The target is plasmid maintenance system killer protein: MIQSFLDQATADLFAGKRTKANRHAVALWSVARRKLSALDAAVILGDLRSPPGNQLEPLKGDRKGQHSIRVNDQYRLCFVWTAEGPARVEFTDYHR

The starting design is a minibinder of 63 residues in two helices: MREELEEELKELENEFERKYSTVRALVEKSSKEEARRIRRRYHAVRVALERLLEFVEEELKKQ

This is the structural model for those sequences.
């Protein structure tokens, strides 16, 4: 289960709290919440390889030690996978 | 007909997501072993649903 969030905006999104920061993209918001639920339910990191549209990948450079799953072409959920589950979960605009 | 099917599939996916709060509450009340089994089953159902939606979308392209 999710152990921590990197920022309050991601935590609010998972909790279903509507804020000015997260109102602008209803369709994006619902997809992001579904991906957060999948992340919260995952027992092992490999669970996140399915479905393949998640595009689970390890991150490099400044985010080495993190992984991400895809929300759309512009946004990802980034996280550190720990023994207890994903931590420092962040919904962010990530471009390689 | 194609648009109606796509809308119904979106509603099915949204309903599945709305049920996650219930699943999470059950996980929190359960032993560690039961919680893992529930989460594994939730994951399996989620994967199956997404595969079904992919299959239906591919079939609709043939029409």
């Amino acid at each position: 289960m999710i152990q921590s969030f990197l920022d309050q905006a991601t935590a609010d999104l998972f909790a279903g709290k509507r804020t000015k920061a997260n109102r602008h993209a209803v369709a994006l918001w619902s997809v992001a919440r579904r991906k957060l639920s999948a992340l919260d339910a995952a027992v092992i990191l490999g669970d996140l390889r399915s479905p393949p549209g998640n595009q689970l990948e390890p991150l490099k450079g400044d985010r080495k030690g993190q992984h991400s799953i895809r929300v759309n072409d512009q946004y990802r959920l980034c996280f550190v996978w720990t023994a207890e589950g994903p931590a420092r979960v962040e919904f962010t605009d990530y471009h390689r | 007909m194609r648009e109606e099917l796509e809308e119904e599939l979106k509603e099915l996916e949204n309903e599945f997501e709305r049920k996650y709060s219930t699943v999470r509450a059950l996980v929190e009340k359960s032993s560690k072993e039961e919680a893992r089994r529930i989460r594994r089953r939730y994951h399996a159902v989620r994967v199956a649903l997404e595969r079904l939606l992919e299959f239906v979308e591919e079939e609709l392209k043939k029409q």

The site on the target includes a helical stretch that runs from the positively charged Arg33, Arg34 and Lys35 through the small Ser37, Ala38 and Ala41. Nearby lie the acidic Asp40 and Asp47, and loops supply Met1, Ala42, Val43, Ile44, Ser50 and Pro51. Every structure here is computed, and every outcome is inferred from those models without any measurement. The starting design has no dependable placement on the target, and it serves as the best design so far until a mutant outranks it.

What happens when E58R reverses a charge near the end of the binder's second helix?

Prediction: The mutant ranks about the same, and the edit is not kept. The new arginine finds no lasting partner on the target, which may be why its charge matters so little.

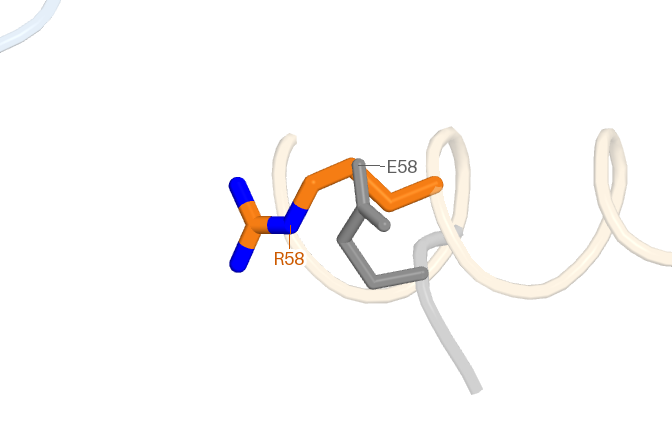
E58R is shown with the old binder laid onto the new pose, the old side chain gray and the new one orange; target residues, blue in close-ups, are too distant to appear. Each close-up shows one of several predicted models, with close polar atoms joined by dashes; the discussion ignores those that don't recur across predictions.

How does R24I fare, trading a long, charged side chain in the first helix for a branched, hydrophobic one?

Prediction: It ranks worse and is dropped. Neither version has a reliable position on the target, so contacts cannot explain the loss.

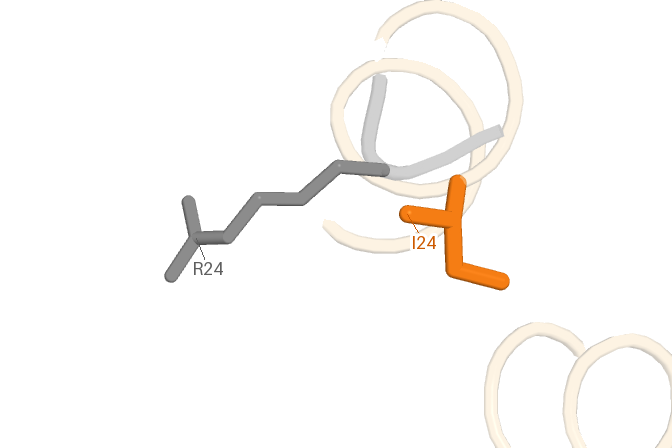
R24I is shown with the old binder laid onto the new pose and no target residue in range.

What about E28K in the first helix, together with R39E and H43S in the second?

Prediction: This mutant is inferior by the score. Two charges reverse and a ring gives way to a small hydroxyl side chain, but the placement stays uncertain and no single edit can be blamed.

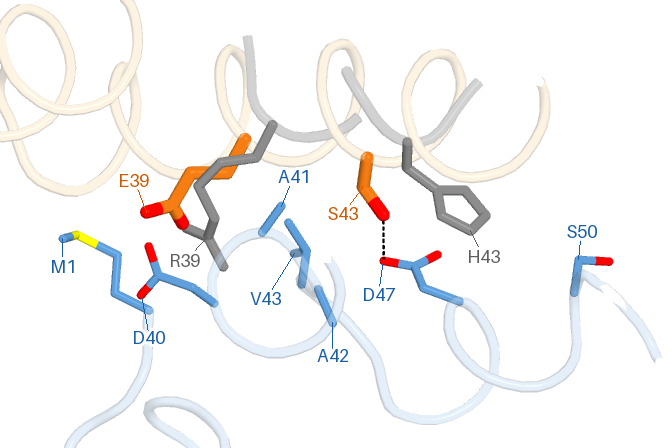
R39E and H43S appear with target residues including Ala41, Ala42, Val43 and Asp47.

Does it matter if Y42Q replaces an aromatic ring in the second helix with a flexible amide?

Prediction: The mutant ranks worse. With only one edit, the comparison favors tyrosine over glutamine here, although neither model is settled enough to show why.

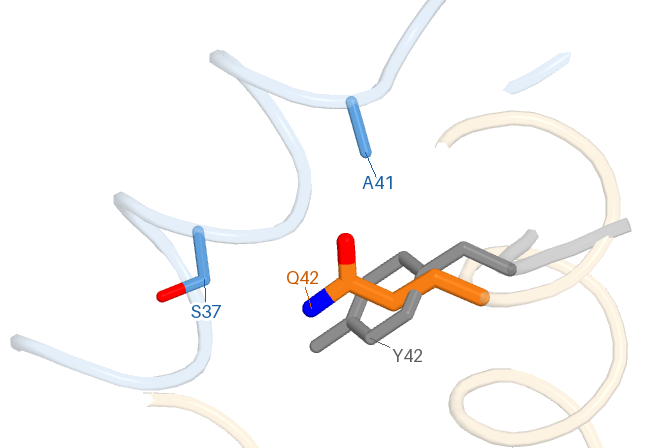
Y42Q is drawn beside the target's Ser37 and Ala41.

Where do the hydrophobic replacements V27W in the first helix and R39I and Y42M in the second leave the design?

Prediction: It is inferior by the score, and the starting design stays. Oily side chains generally need a matching surface to bury against, and these give the binder no well-defined seat on the target.

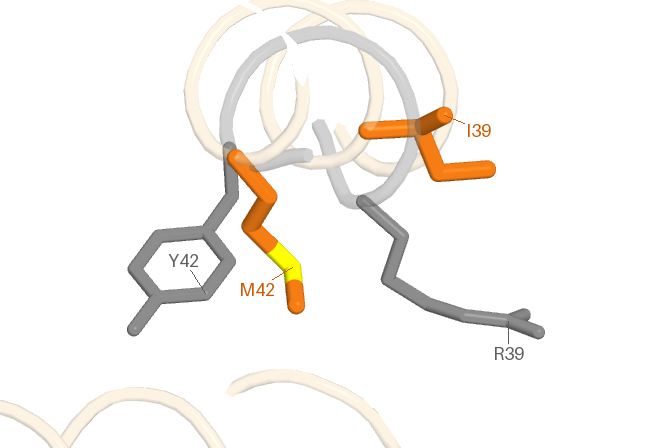
R39I and Y42M are shown with the old binder laid onto the new pose and no target residue nearby.

What follows from combining E28K in the first helix with R40K and R51M in the second?

Prediction: The mutant ranks better and becomes the best design so far, carrying all three edits forward. The binder now has a defined placement. Its Lys28 rests against the target's Met1, while its Lys40 lies against the target's Val43 and forms a salt bridge, a pairing of opposite charges, with Asp47. Lysine suits such a spot because it carries a charged tip on a hydrocarbon stem. Binder Met51 makes no consistent contact. The credit cannot be divided, and E28K also appears in an earlier mutant that ranks worse.

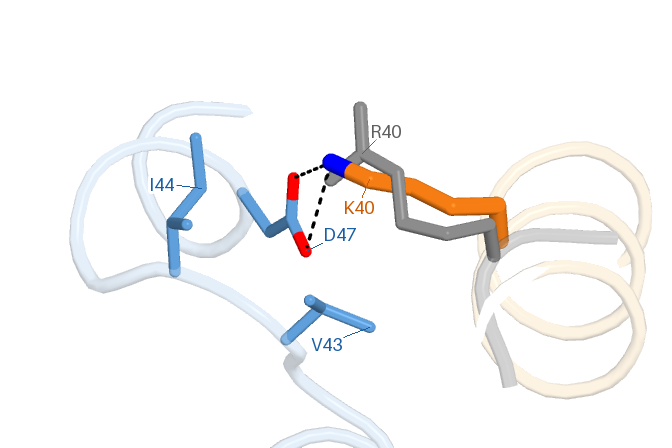
R40K is shown with the target's Val43, Ile44 and Asp47.

How does the design respond to V27A in the first helix, with K40R and H43L in the second?

Prediction: Its rank is essentially unchanged, and the edits are left behind. Binder position 27 only grazes the target's Met1 either way, and the restored Arg40 keeps the contact with target Val43 and the bridge to Asp47. Binder His43 touches the target's Asp47 and Ser50, hydrogen bonding to the backbone of the former; leucine gives up that bond and sits against Ala38, Ala42 and Asp47. Elsewhere, binder Arg39 reaches target Met1, and binder Glu17 loses its bridge to target Arg33. Gains and losses may cancel, and either positive residue seems acceptable at position 40.

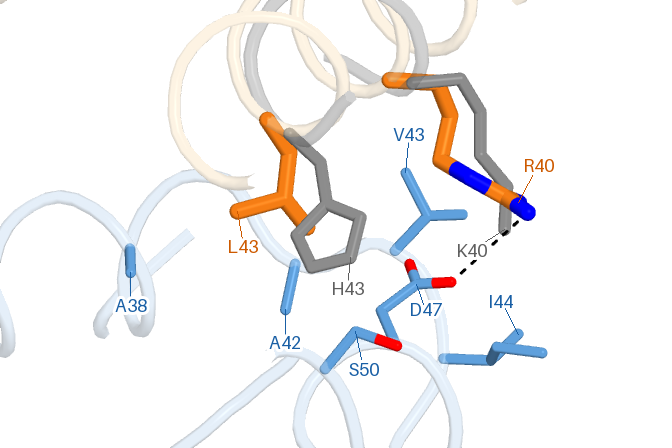
H43L and K40R appear among the target's Ala38, Ala42, Val43, Ile44, Asp47 and Ser50.

What does L52A do by shortening a hydrophobic side chain in the second helix?

Prediction: The mutant is superior by the score, so L52A joins the best design so far. Neither leucine nor alanine holds a contact with the target, and binder Glu17 stops packing against target Arg33. Those contacts do not explain the gain; an effect on how the binder's helices fit together is one possibility.

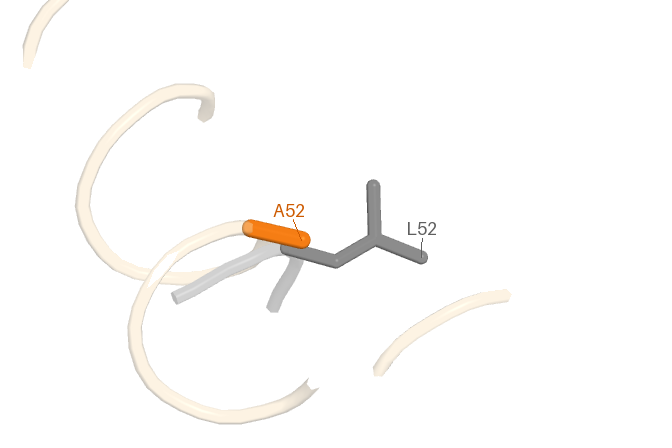
L52A is shown with no target residue close enough to draw.

What comes of E13K and V27I in the first helix, plus R46K in the second?

Prediction: The mutant ranks far worse and is discarded. Beforehand, binder Glu13 forms a salt bridge with target Arg34, binder Val27 touches target Met1, and binder Arg46 lies against target Ala38 and Arg34, bonding to the latter's backbone despite their like charges. Afterward, the binder has no trustworthy placement. Lysine at position 13 could turn attraction into repulsion, and at position 46 it offers fewer hydrogen bonds than arginine, but the effects are not separated.

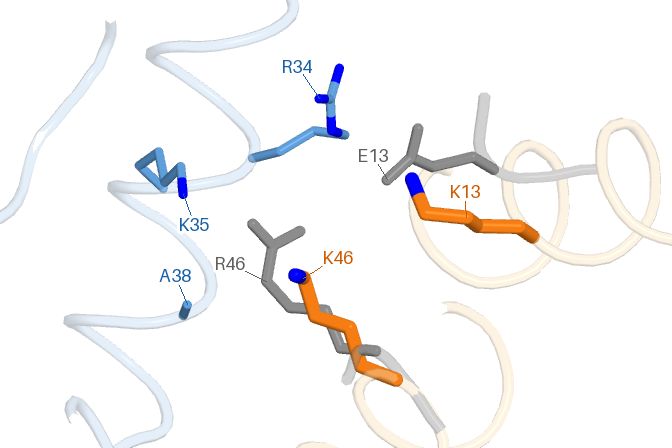
R46K and E13K are drawn with the target's Arg34, Lys35 and Ala38.

What is the effect of M1S, which puts a small polar residue in the loop at the binder's own beginning?

Prediction: It ranks far better, and the edit is carried forward. Neither the old methionine nor the serine has a steady hold on the target, yet the first helix changes partners. Binder Phe16 settles against the target's Arg34 and Ser37, binder Glu13 leaves target Arg34 for a hydrogen bond with Ser30, and binder Glu17 also parts from Arg34. This altered seating may account for the gain, though how the edit brings it about is unclear.

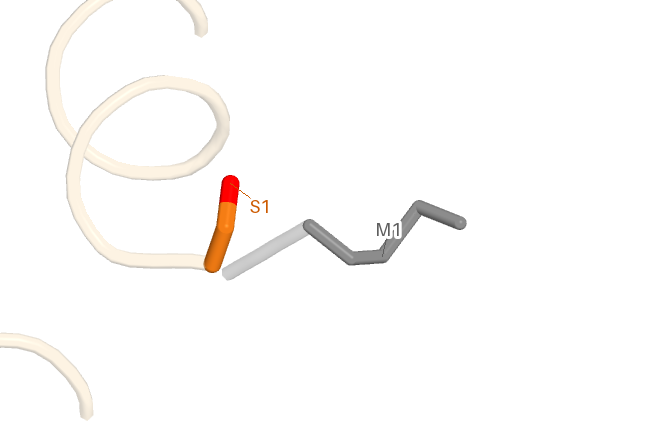
M1S is shown with the old binder laid onto the new pose and no target residue within reach.

And if S21E adds a negative charge to the first helix?

Prediction: The mutant is far inferior by the score, so serine stays. Neither side chain engages the target consistently, leaving this large loss unexplained by contacts.

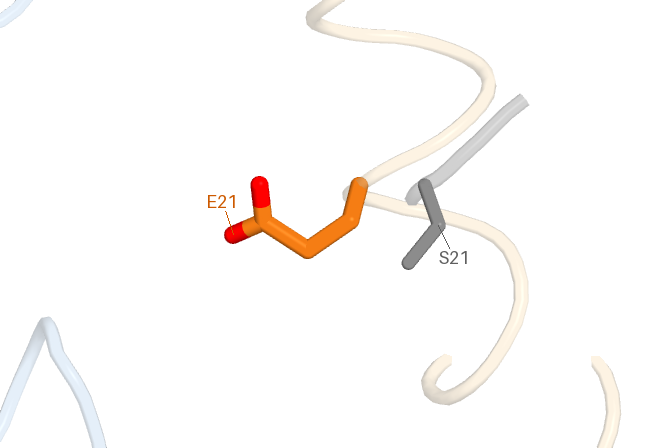
S21E is shown without target residues, none being near enough.

What happens when R39A cuts an arginine in the second helix down to a methyl group?

Prediction: The mutant ranks worse, and arginine is retained. Binder Arg39 hydrogen bonds to the backbone of the target's Ala41 and Ala42 and leans on Val43. An alanine side chain cannot make those bonds and merely brushes Ala41 and Val43. The binder's Arg36 and Lys40 also lose touch with target Val43, suggesting that Arg39 holds this part of the helix against the target's loop.

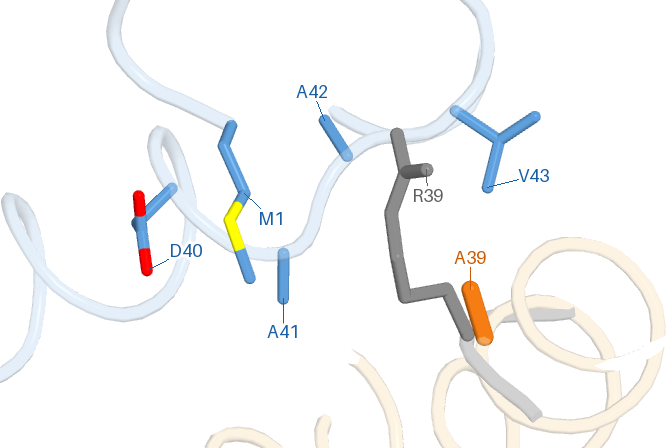
R39A appears beside the target's Met1, Asp40, Ala41, Ala42 and Val43.

How do E17Q in the first helix and K40W and Y42W in the second fare together?

Prediction: The combination is inferior by the score and is set aside. Binder Glu17 has a salt bridge with target Arg33, whereas neutral glutamine only skims Arg33, Arg34 and Ser37. Binder Trp40 keeps the lysine's contact with target Val43 and adds Ile44, but binder Trp42 scarcely meets target Ala41, where tyrosine rests. Binder Glu13 also switches from target Ser30 back to Arg34. Larger rings do not necessarily fit more closely, though any of the edits could be responsible.

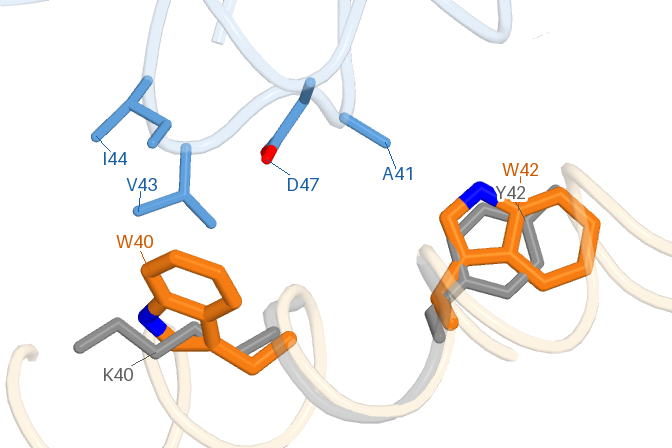
K40W and Y42W are shown with the target's Ala41, Val43, Ile44 and Asp47.

What does E54M change by replacing an acid in the second helix with an uncharged chain?

Prediction: The mutant ranks far worse, and glutamate stays. Binder Glu54 pairs with the target's Lys35 and lies against Pro51, while methionine sustains neither contact. The first helix is affected too: binder Phe16 loses target Arg34 and Ser37, binder Glu13 trades target Ser30 for Arg34, and binder Glu17 gains a hydrogen bond to target Ser37. The charge pair with Lys35 plausibly helps to position the whole binder.

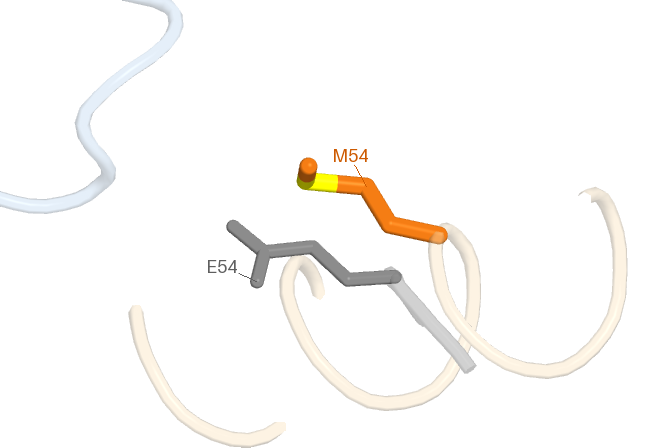
E54M is shown with the old binder laid onto the new pose and no target residue close by.

Where do R46I, E50K and L53E, all along the second helix, take the design?

Prediction: It is far inferior by the score, and none of the edits is kept. In the best design so far, binder Arg46 covers target Ala38 and now bonds to the backbone of Asp47 and Ser50. Binder Glu50 bridges to target Lys35 and touches Pro51, and binder Leu53 lies along target Arg34. The mutant cannot be placed with confidence. Isoleucine's lack of side-chain hydrogen bonds, a lysine facing another lysine, and the loss of leucine's packing are all possible contributors.

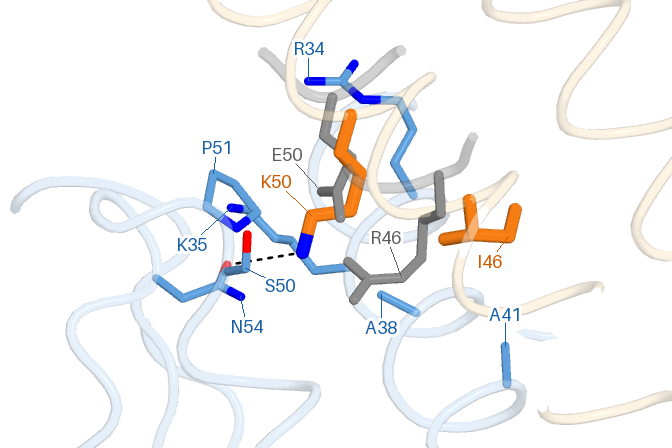
E50K and R46I appear with target residues including Arg34, Lys35, Ala38, Ser50 and Pro51.

What about F16L in the first helix, with E50L and E54H in the second?

Prediction: This mutant ranks far worse and is dropped. It removes the binder's Phe16 ring from the target's Arg34 and Ser37, along with both acids that meet the target's Lys35 and Pro51, and its position becomes uncertain. The result agrees with E54M in suggesting that Lys35 needs a negative partner, although the lost ring may matter as well.

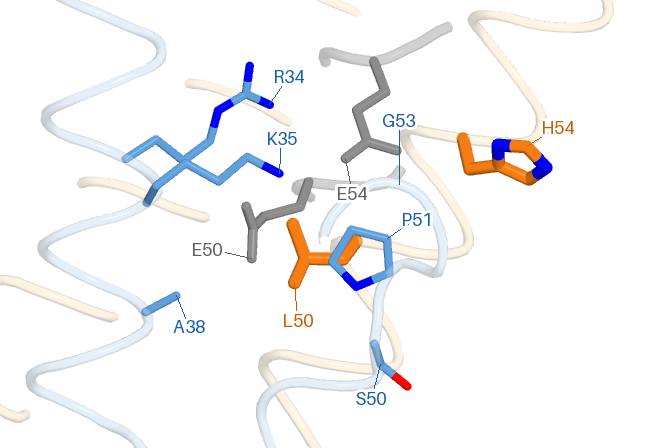
E50L and E54H are drawn with target residues including Arg34, Lys35, Pro51 and Gly53.

What happens when E17D shortens an acid in the first helix by one carbon?

Prediction: The two designs rank about level, and glutamate remains. Binder Glu17 forms a salt bridge with target Arg33, which aspartate hardly reaches. That bridge therefore seems to contribute little to the predicted binding.

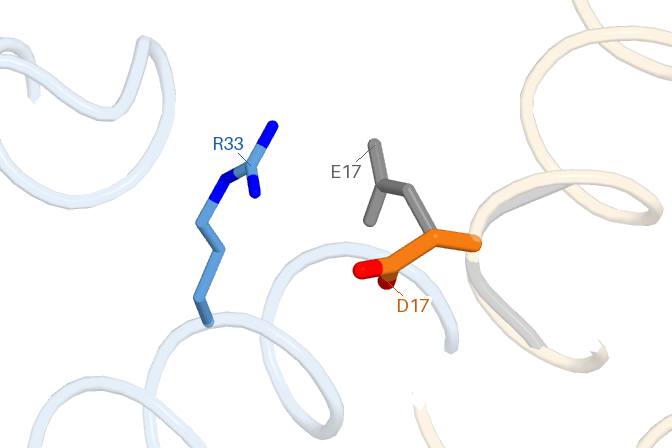
E17D is shown next to the target's Arg33.

How does E13H in the first helix fare alongside R39I and V47L in the second?

Prediction: By the score, the mutant is far inferior, and it is not adopted. Before the edits, binder Glu13 hydrogen bonds to target Ser30, binder Arg39 grips the target's Ala41 to Val43 stretch, and binder Val47 rests on target Ser50. After them, no reliable arrangement emerges. Losing the arginine's backbone bonds is a plausible cause, given R39A, but the other two edits are not tested alone.

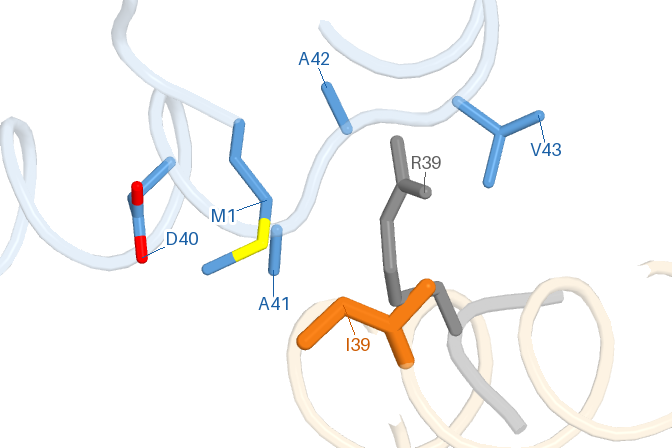
R39I is shown with the mutant laid onto the earlier design's pose, beside the target's Met1, Asp40, Ala41, Ala42 and Val43.

The best design overall carries M1S, E28K, R40K, R51M and L52A, ranks far better than the start, and has a confidently predicted interface: SREELEEELKELENEFERKYSTVRALVKKSSKEEARRIRKRYHAVRVALEMALEFVEEELKKQ

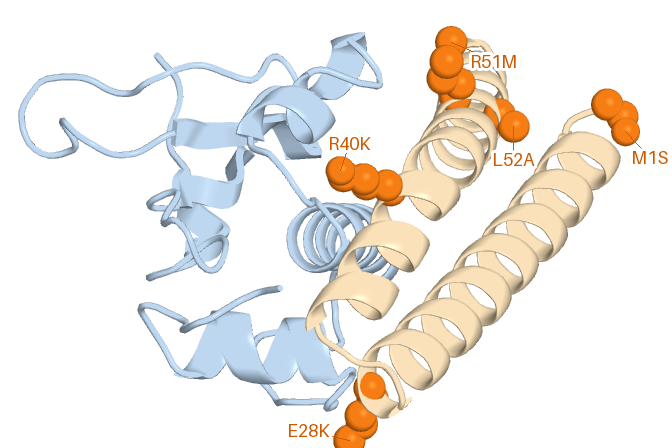
The whole final complex is shown with the target pale blue, the binder pale orange, and side chains that differ from the start as orange spheres.

What, then, does this target want from a binder? The predictions favor acids facing its positive patch, with binder Glu50 and Glu54 at target Lys35 and binder Glu57 at target Arg34. They also favor long hydrogen-bond donors that reach its backbone, with binder Arg39 at target Ala41 and Ala42 and binder Arg46 at target Asp47 and Ser50. Single edits support Glu54 and Arg39 most directly, along with the binder's aromatic Tyr42, which covers target Ala41.

The remaining contacts rest mainly on the modelled structure. On the binder's first helix, Glu13 bonds to target Ser30, the rings of Phe16 and Tyr20 cover the target's Arg34 to Asp40 stretch, Tyr20 and Arg24 give target Asp40 polar partners, and Val27 meets target Met1. On the second, Arg36 and Lys40 lie against target Val43, His43 against target Asp47, and the hydrophobic Val47 and Leu53 against target Ser50 and Arg34, respectively. The predictions tolerate a shorter acid at binder position 17, and away from the interface they prefer serine at position 1 and alanine at position 52. They count against removing the acids opposite target Lys35, replacing binder Arg39 or Tyr42 with the residues tried here, and putting isoleucine at binder position 24 or glutamate at position 21.